# Minibinder design against an AlpA family transcriptional regulator

The target is an AlpA family transcriptional regulator from Burkholderiaceae, possibly one domain of it.

Target sequence: MTNTAVAKSTKEPAGPILPVLPAMGLSKWAQIAPFIPCCRETWRKLVLAGKAPQAIRLSDNCTVYKNEEIHRYLADPVGYRQDTA

Starting binder sequence: NSYIDYVEKNMDDMPIPVLIMVVDTLARNPSRRSRRLIRRIIRLVMKRIARAPGYPRSMLRRMRRVAREALERIGMRREAEEFVRAIDEKLRRQ

Computed backbone of the complex, before any changes:
């Protein structure tokens, strides 16, 4: 999200309202789930283990992921590791 | 129409799992143009999957199912069979 939690984010990427994952911006679990073959619980475990992209909590009810990191994961799911700070 | 334009412009930069869902989406409202684009995407994916790093088996199976069902729904059975064979080859080699 370049910013404001424009939850719909329709402005920044402007184009896609369909199941594509733009290279930039932020996405919620619902937007990435079609590409992820495990349930949300398993995904959270992978995230906590550093094997899937870091979750970013914008609020109690809004958790998102950087699209750039999701792209890195989808390009190599078995090998993905979060960067060390 | 704008979706097809976006896909044509950006498909080379889309990850394989995203491309599979694009195929499913395009197959929901088929046209001569979308069928042509689907064929291009499927060929691109088959080339890439052969060289790609390993994918979880469940992800490969999901992509196989989604693409096969989408292609069969719009009468592209030959492409579906080719794609299924490519995924099965990947599953065997990983």
């Amino acid at each position: 999200m370049t910013n404001t939690a424009v939850a719909k984010s329709t402005k920044e990427p402007a184009g896609p309202i369909l199941p594509v994952l733009p290279a930039m911006g932020l996405s919620k679990w619902a937007q990435i789930a079609p590409f992820i073959p495990c349930c949300r619980e398993t995904w959270r475990k992978l995230v906590l283990a550093g094997k899937a992209p870091q979750a970013i909590r914008l609020s109690d009810n809004c958790t998102v992921y950087k699209n750039e990191e999701i792209h890195r994961y989808l390009a190599d799911p078995v090998g993905y590791r979060q960067d060390t700070a | 129409n704008s979706y097809i334009d976006y896909v044509e412009k950006n498909m080379d930069d889309m990850p394989i799992p995203v491309l599979i869902m694009v195929v499913d989406t395009l197959a929901r409202n088929p046209s001569r143009r979308s069928r042509r684009l689907i064929r291009r995407i499927i060929r691109l994916v088959m080339k890439r999957i052969a060289r790609a790093p390993g994918y979880p088996r469940s992800m490969l199976r999901r992509m196989r199912r989604v693409a096969r069902e989408a292609l069969e729904r719009i009468g592209m059975r030959r492409e579906a069979e080719e794609f299924v064979r490519a995924i099965d080859e990947k599953l065997r080699r990983q």

All structures and outcomes described here are computational predictions about the binding interface, not measurements.

## The binder's helices and the target's nonpolar surface

Phenylalanine in place of the binder's Tyr3, with aspartate in place of Arg62, is predicted to impair binding relative to the starting design. Tyr3, in helix 1, rests against target Leu18 and Val20, while Arg62, in helix 4, meets target Pro34 and hydrogen-bonds to the backbone of target Ile36. The variant cannot be placed reliably, but a short, acidic aspartate seems unlikely to reproduce that bond.

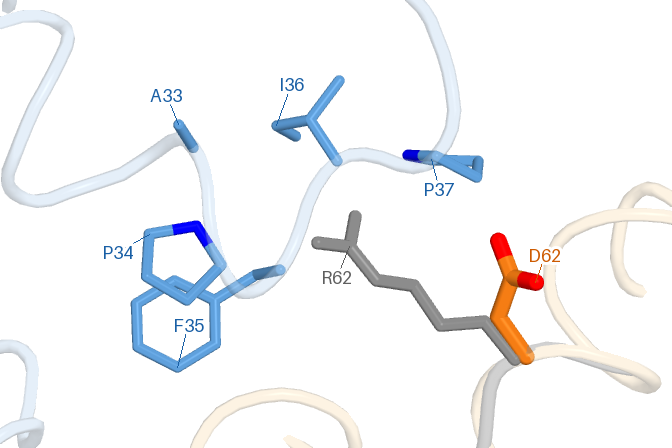
Aspartate in place of Arg62, overlaid on the earlier pose near target Pro34 and Ile36, with the old side chain gray, the new one orange and target residues blue. Here and below, any dashes link polar atoms that lie close in one sampled model; some don't hold up in repeat predictions, and the text doesn't count them.

Glycine in place of Tyr6, with methionine in place of both Pro15 and Thr25, is also predicted to impair binding. Originally, Tyr6 contacts target Val20, Pro15 contacts target His71 and Leu74, and Thr25 contacts target Leu18 and Pro19. The new arrangement is uncertain; adding glycine to helix 1 and removing a loop proline may loosen this face.

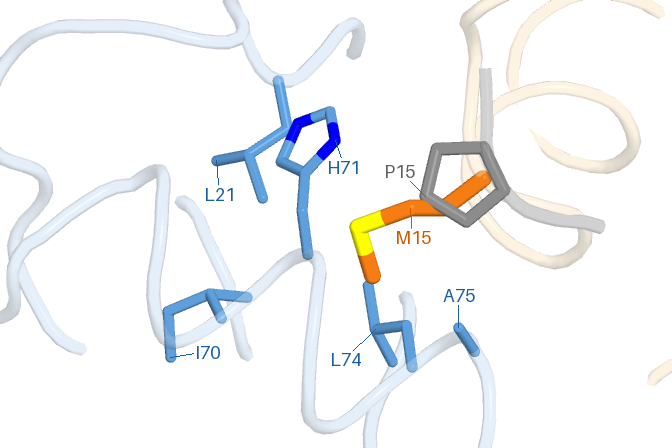
Methionine in place of Pro15, overlaid on the earlier pose near target His71, Leu74 and Ala75.

A variant with glutamate in place of Met21, isoleucine in place of Thr25 and glutamine in place of Pro56 is predicted to impair binding, so the starting design remains the running best. Met21 lies against target Phe35, and Pro56 against target Pro77 and Val78. No dependable complex emerges, perhaps because polar side chains suit these nonpolar partners poorly.

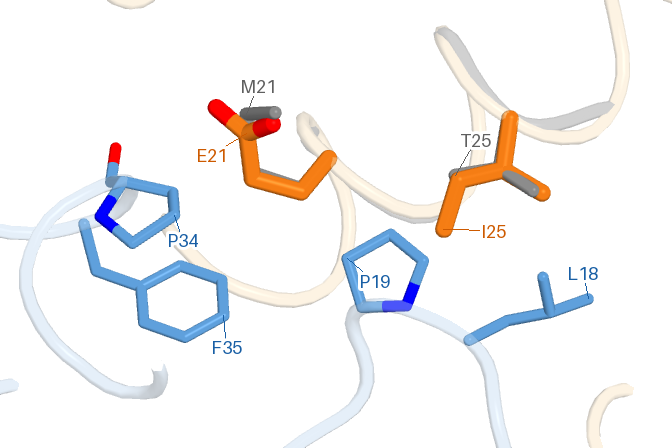
Isoleucine in place of Thr25 and glutamate in place of Met21, overlaid on the earlier pose near target Leu18, Pro19 and Phe35.

Phenylalanine in place of both Tyr3 and Val18, with alanine in place of Pro53, is predicted to improve binding greatly, and this variant becomes the running best. In helix 2, Val18 meets only target Phe35, whereas Phe18 also reaches target Leu18 and Pro19. Position 3 keeps target Leu18 and trades target Val20 for Pro16. Where Pro53 leans on target Asp76, Ala53 forms a backbone hydrogen bond to it, plausibly through the amide hydrogen that proline lacks.

The binder also shifts, bringing Met21 to target Pro19, Thr25 to target Pro16 and Ala52 to target Asp76. Its Pro17 leaves target Leu74, and its Tyr55 and Arg62 lose their hydrogen bonds to the backbones of target Leu74 and Ile36. The larger ring and the new backbone bond may both help, but their effects cannot be separated.

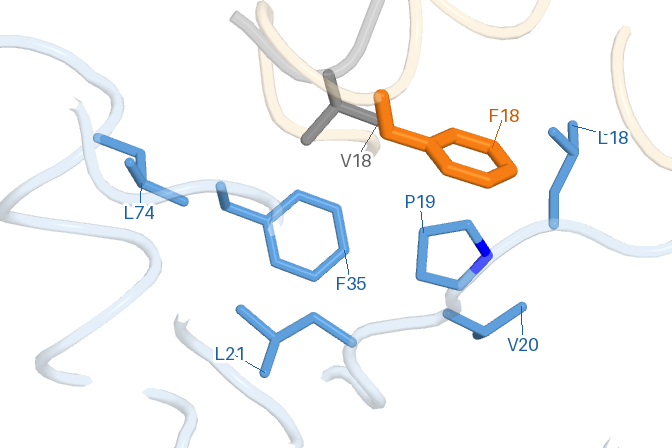
Phenylalanine in place of Val18, among target Leu18, Pro19 and Phe35.

## The loop beside target Asp76 and the face of helix 2

With lysine in place of Ala52, histidine in place of Tyr55 and valine in place of Met59, predicted binding is greatly impaired. In the running best, Ala52 meets target Asp76, Tyr55 bonds to the backbone of target Ala75 and lies on target Pro77, and Met59 reaches target Pro37. The new contacts are unresolved, though the smaller histidine and valine may fall short of those prolines.

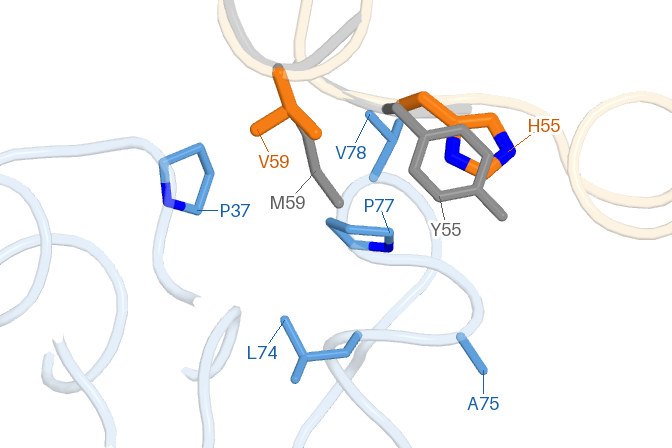
Histidine in place of Tyr55 and valine in place of Met59, overlaid on the earlier pose near target Pro37, Ala75 and Pro77.

Tryptophan in place of Phe3, leucine in place of Phe18 and valine in place of Gly54 are together predicted to impair binding sharply. Both phenylalanines contact target Leu18, and the Gly54 backbone hydrogen-bonds to target Asp76 and the backbone of target Val78. The variant has no trustworthy placement. Glycine may allow a loop shape that valine strains, and leucine offers less surface than a ring.

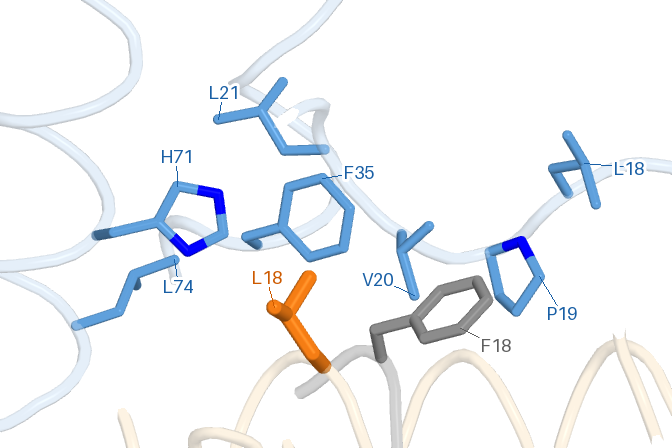
Leucine in place of Phe18, near target Leu18, Pro19 and Phe35.

Pairing methionine in place of Ser2 with glutamine in place of Ala53 is predicted to impair binding severely. Ser2 only grazes target Ala14, and Ala53 bonds to target Asp76 through backbone atoms that glutamine also has. The old contacts do not explain the loss, and the new ones cannot be established.

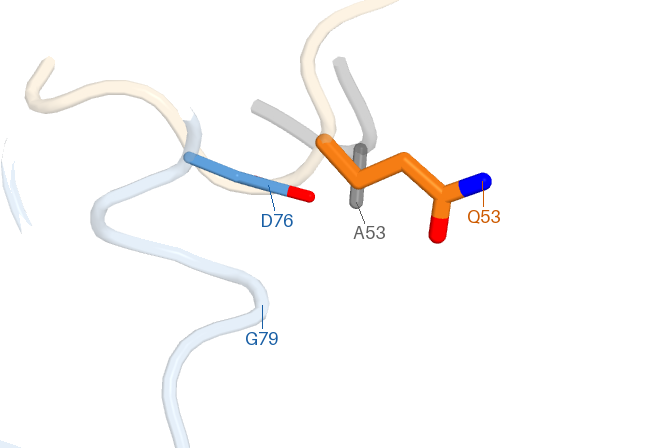
Glutamine in place of Ala53, overlaid on the earlier pose near target Asp76 and Gly79.

Tyrosine in place of Val22, leucine in place of Gly54 and methionine in place of Ser58 are predicted to impair binding greatly. Val22 and Ser58 just brush target Leu18 and Pro37, respectively, while Gly54 supplies loop hydrogen bonds. No clear complex results; added bulk may crowd the interface or distort the loop.

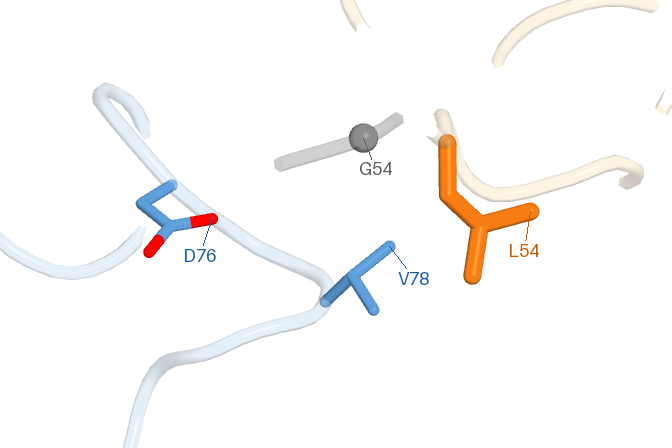
Leucine in place of Gly54, beside target Asp76 and Val78.

For tyrosine in place of both Phe18 and Ala53, plus phenylalanine in place of Pro56, the prediction is strongly impaired binding. Phe18 has nonpolar partners, and Pro56 sits against target Pro37 and Pro77. With the variant's position in doubt, a poorly accommodated hydroxyl at 18 and oversized rings in the loop are only possible causes.

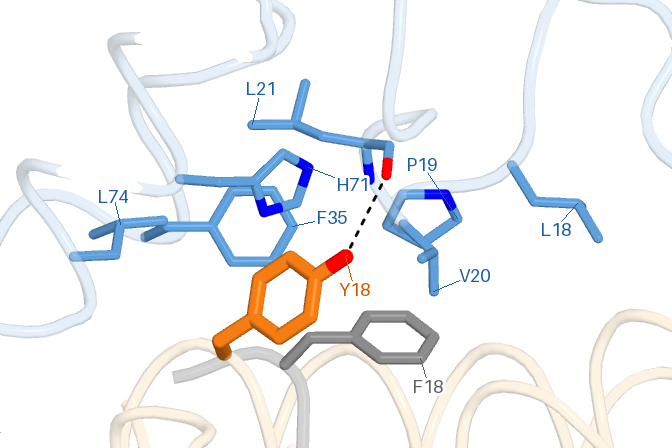
Tyrosine in place of Phe18, near target Leu18, Pro19 and Phe35.

Combining methionine in place of Phe18, serine in place of Ala52 and isoleucine in place of Tyr55 is predicted to impair binding heavily. This removes the rings that meet target Phe35 and Pro77. The replacements cannot be located with confidence, but flexible or branched chains may reproduce those flat surfaces poorly.

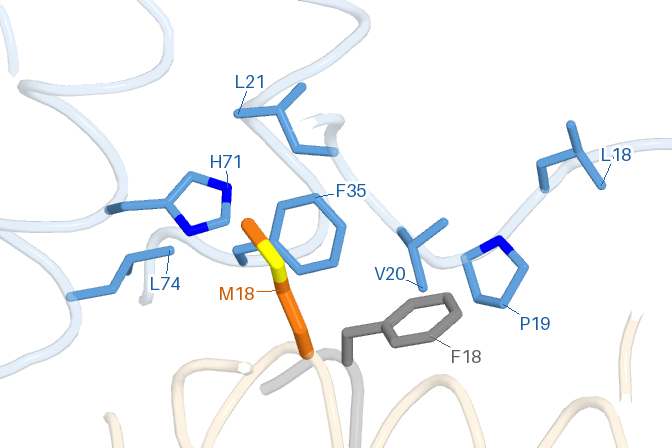
Methionine in place of Phe18, near target Leu18, Pro19 and Phe35.

## Helix 2 and its flanking contacts

Alanine in place of Ile16 and serine in place of Asn29 are predicted to improve binding, and both carry forward into the running best. Neither original residue contacts the target steadily; Ala16 now skims target Leu74, while Ser29 has no lasting partner.

The binder shifts so that Phe3 gains target Pro19, Tyr6 gains target Leu18 and Pro15 gains target Ala75. Pro17 leaves target Phe35. Phe18 gives up target Leu18 and Pro19 and now sits among target Val20, Leu21, Phe35, His71 and Leu74. The benefit seems indirect, perhaps from a better seating of helix 2.

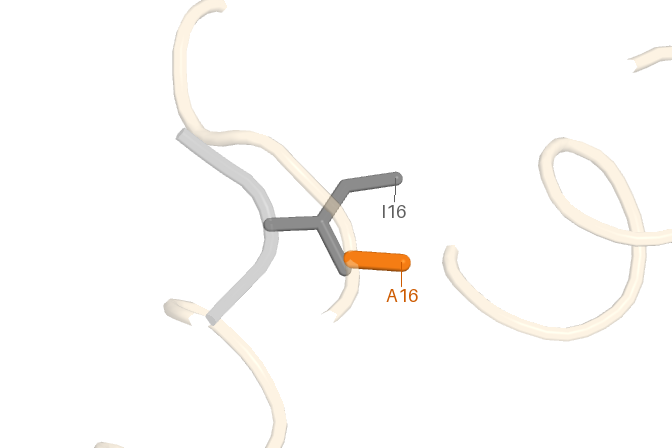
Alanine in place of Ile16, with no target residue close enough to draw.

Methionine in place of Tyr6, aspartate in place of Ser58 and proline in place of Arg62 are predicted to impair binding greatly. Tyr6 now rests on target Pro16 and Leu18, Ser58 grazes target Pro37, and Arg62 bonds to the backbone of target Pro34. The variant's fit is unresolved, but proline cannot donate a hydrogen bond and may kink helix 4.

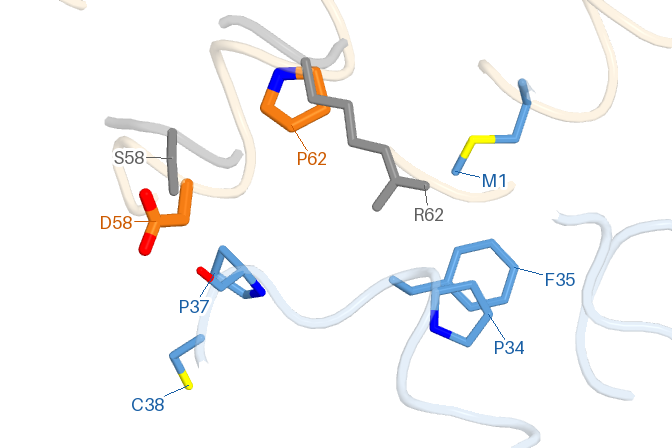
Proline in place of Arg62 and aspartate in place of Ser58, overlaid on the earlier pose near target Pro34 and Pro37.

With lysine in place of Phe18, isoleucine in place of Gly54 and glutamate in place of Met59, binding is predicted to be severely impaired. Phe18 occupies a largely nonpolar pocket, and Met59 meets target Pro37 and Pro77. No reliable arrangement emerges. Burying charge at either site is probably costly, and the loop loses its glycine too.

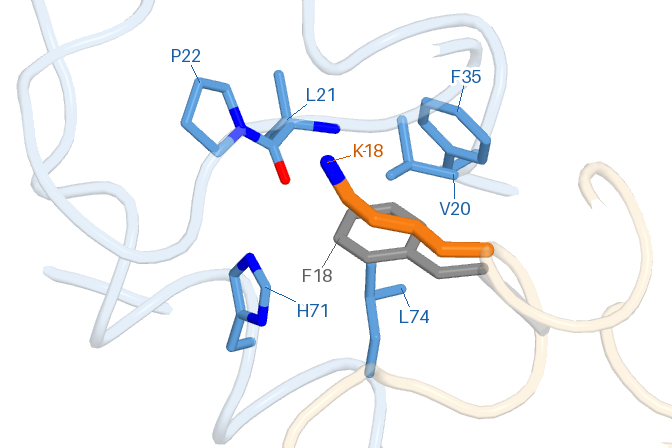
Lysine in place of Phe18, overlaid on the earlier pose among target Val20, Leu21, Phe35 and Leu74.

Tyrosine in place of Asp13, asparagine in place of Phe18 and isoleucine in place of Asp24 are predicted to impair binding sharply. Asp13 has only a glancing contact with target His71, and Asp24 has no steady one. Although the new contacts are unknown, suspicion falls on the small, polar asparagine replacing the ring beside target Phe35.

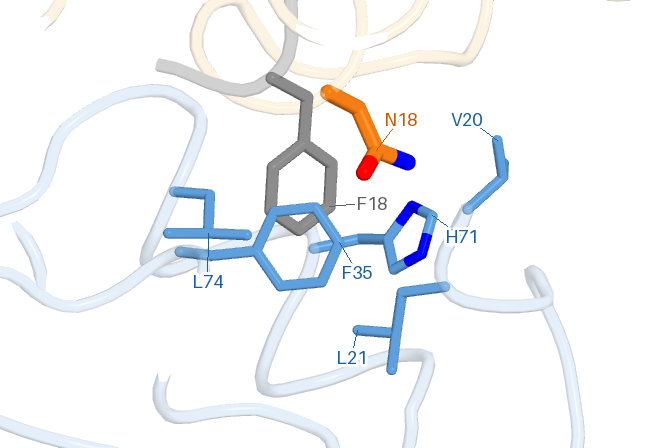
Asparagine in place of Phe18, near target Phe35, His71 and Leu74.

A variant with valine in place of Phe18 and glutamate in place of Asp24 is predicted to impair binding greatly. Val18 keeps target Val20 and Phe35 but misses target Leu21, His71 and Leu74. Thr25 gains target Pro19, while Tyr6 loses target Leu18 and Ala52 loses target Asp76. Neither acid at position 24 engages the target steadily, which suggests, without isolating the effect, that position 18 needs size as well as hydrophobicity.

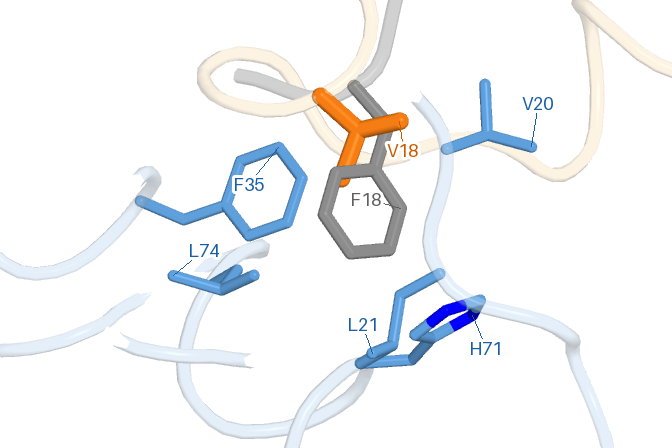
Valine in place of Phe18, with target Val20, Leu21, Phe35, His71 and Leu74.

Lysine in place of Phe18, glutamate in place of Met21 and glycine in place of Ala67 are predicted to impair binding heavily. Lys18 exchanges the ring's packing for a hydrogen bond to the backbone of target Leu21. Glu21 loses methionine's contact with target Phe35 and merely brushes target Leu18. The binder shifts and Phe3 leaves target Pro19, while position 67 has no steady contact either way. The new bond apparently cannot repay the lost nonpolar contact.

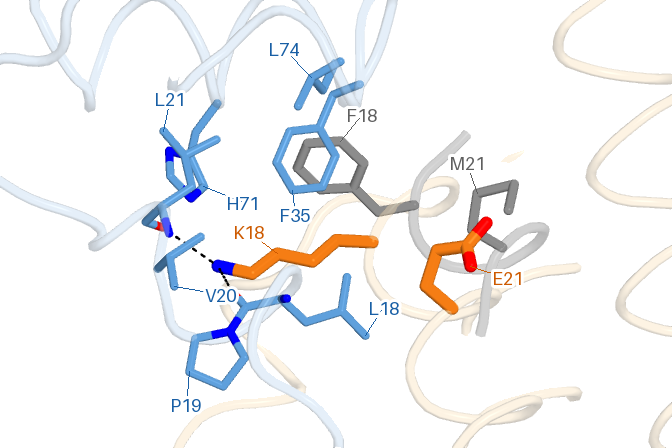
Lysine in place of Phe18 and glutamate in place of Met21, near target Leu18, Leu21 and Phe35.

For lysine in place of Tyr6, arginine in place of Met21 and glutamate in place of Gly54, the prediction is greatly impaired binding. Charges replace the partners of target Leu18 and Phe35, and an acid replaces the glycine bonded to target Asp76. Desolvation and repulsion are plausible causes, though the complex is too uncertain to confirm either.

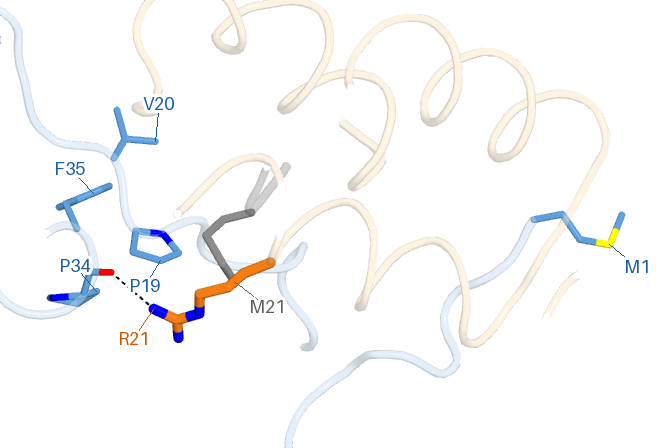
Arginine in place of Met21, near target Pro19, Val20 and Phe35.

Tyrosine in place of Pro17, together with valine in place of Phe18, is predicted to impair binding severely. Both original residues contact target Leu74. The variant finds no convincing position; valine probably underfills the pocket, and the neighboring tyrosine does not appear to compensate.

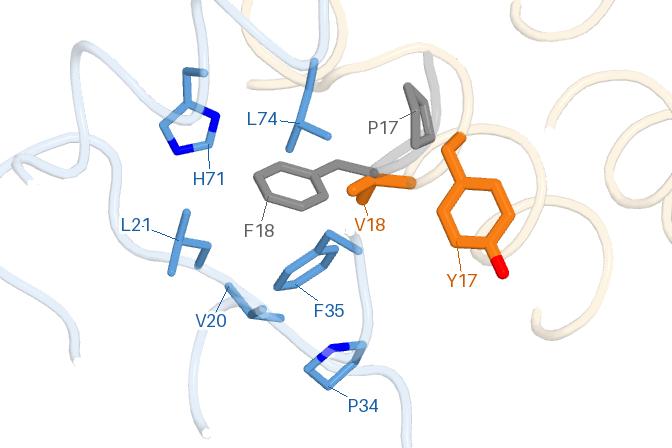
Valine in place of Phe18 and tyrosine in place of Pro17, near target Phe35, His71 and Leu74.

## The periphery: helices 1 and 3

Asparagine in place of Asp13, aspartate in place of Met46 and lysine in place of Arg51 are predicted to improve binding, and all three join the running best. Position 13 lightly contacts target His71 before and after, while positions 46 and 51, in helix 3, have no steady target partner. The contacts do not explain this gain.

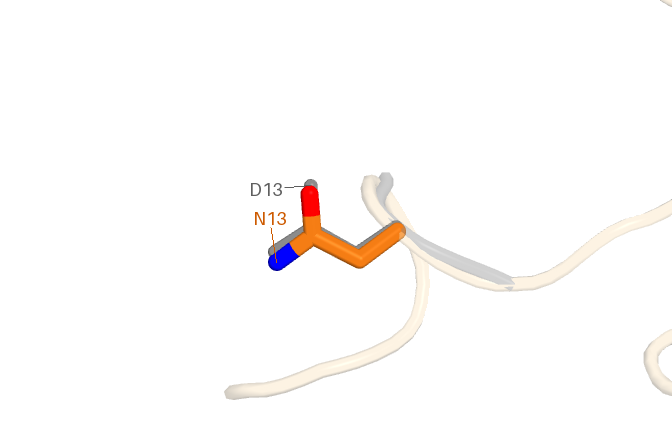
Asparagine in place of Asp13, with no target residue close enough to draw.

## The whole interface

That variant is the overall best, with a confidently modelled interface and greatly improved predicted binding over the start. It carries Phe3, Asn13, Ala16, Phe18, Ser29, Asp46, Lys51 and Ala53.

Best binder sequence: NSFIDYVEKNMDNMPAPFLIMVVDTLARSPSRRSRRLIRRIIRLVDKRIAKAAGYPRSMLRRMRRVAREALERIGMRREAEEFVRAIDEKLRRQ

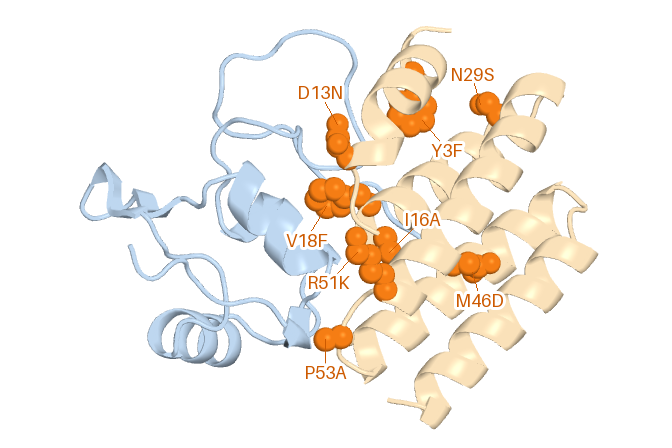
The whole final complex, with the target pale blue, the binder pale orange and side chains that differ from the start as orange spheres.

The predictions favor a nonpolar helical face centered on phenylalanine at binder position 18, set among target Val20, Leu21, Phe35, His71 and Leu74. Every variant replacing it, whether with an aliphatic, polar or charged residue or even tyrosine, fares far worse, although each carries other substitutions. Around it, the favored binder has aromatic Phe3 and Tyr6 against target Leu18, compact Pro15 and Pro17 against target Leu74, and nonpolar Met21 against target Phe35.

They also favor a loop of small residues, Ala52, Ala53 and Gly54, that presents its backbone to target Asp76 and Val78. Beyond it, the binder's aromatic Tyr55 bonds to the backbone of target Ala75 and lies on target Pro77, while its nonpolar Pro56 and Met59 cover target Pro37 and Pro77.

As far as combined substitutions can show, the changes to avoid in the binder are losing Phe18, adding bulk at 53 or 54, placing charge at 6, 18, 21 or 59, and putting proline at 62. Positions with little direct contact remain worth varying, since substitutions there can also improve predicted binding.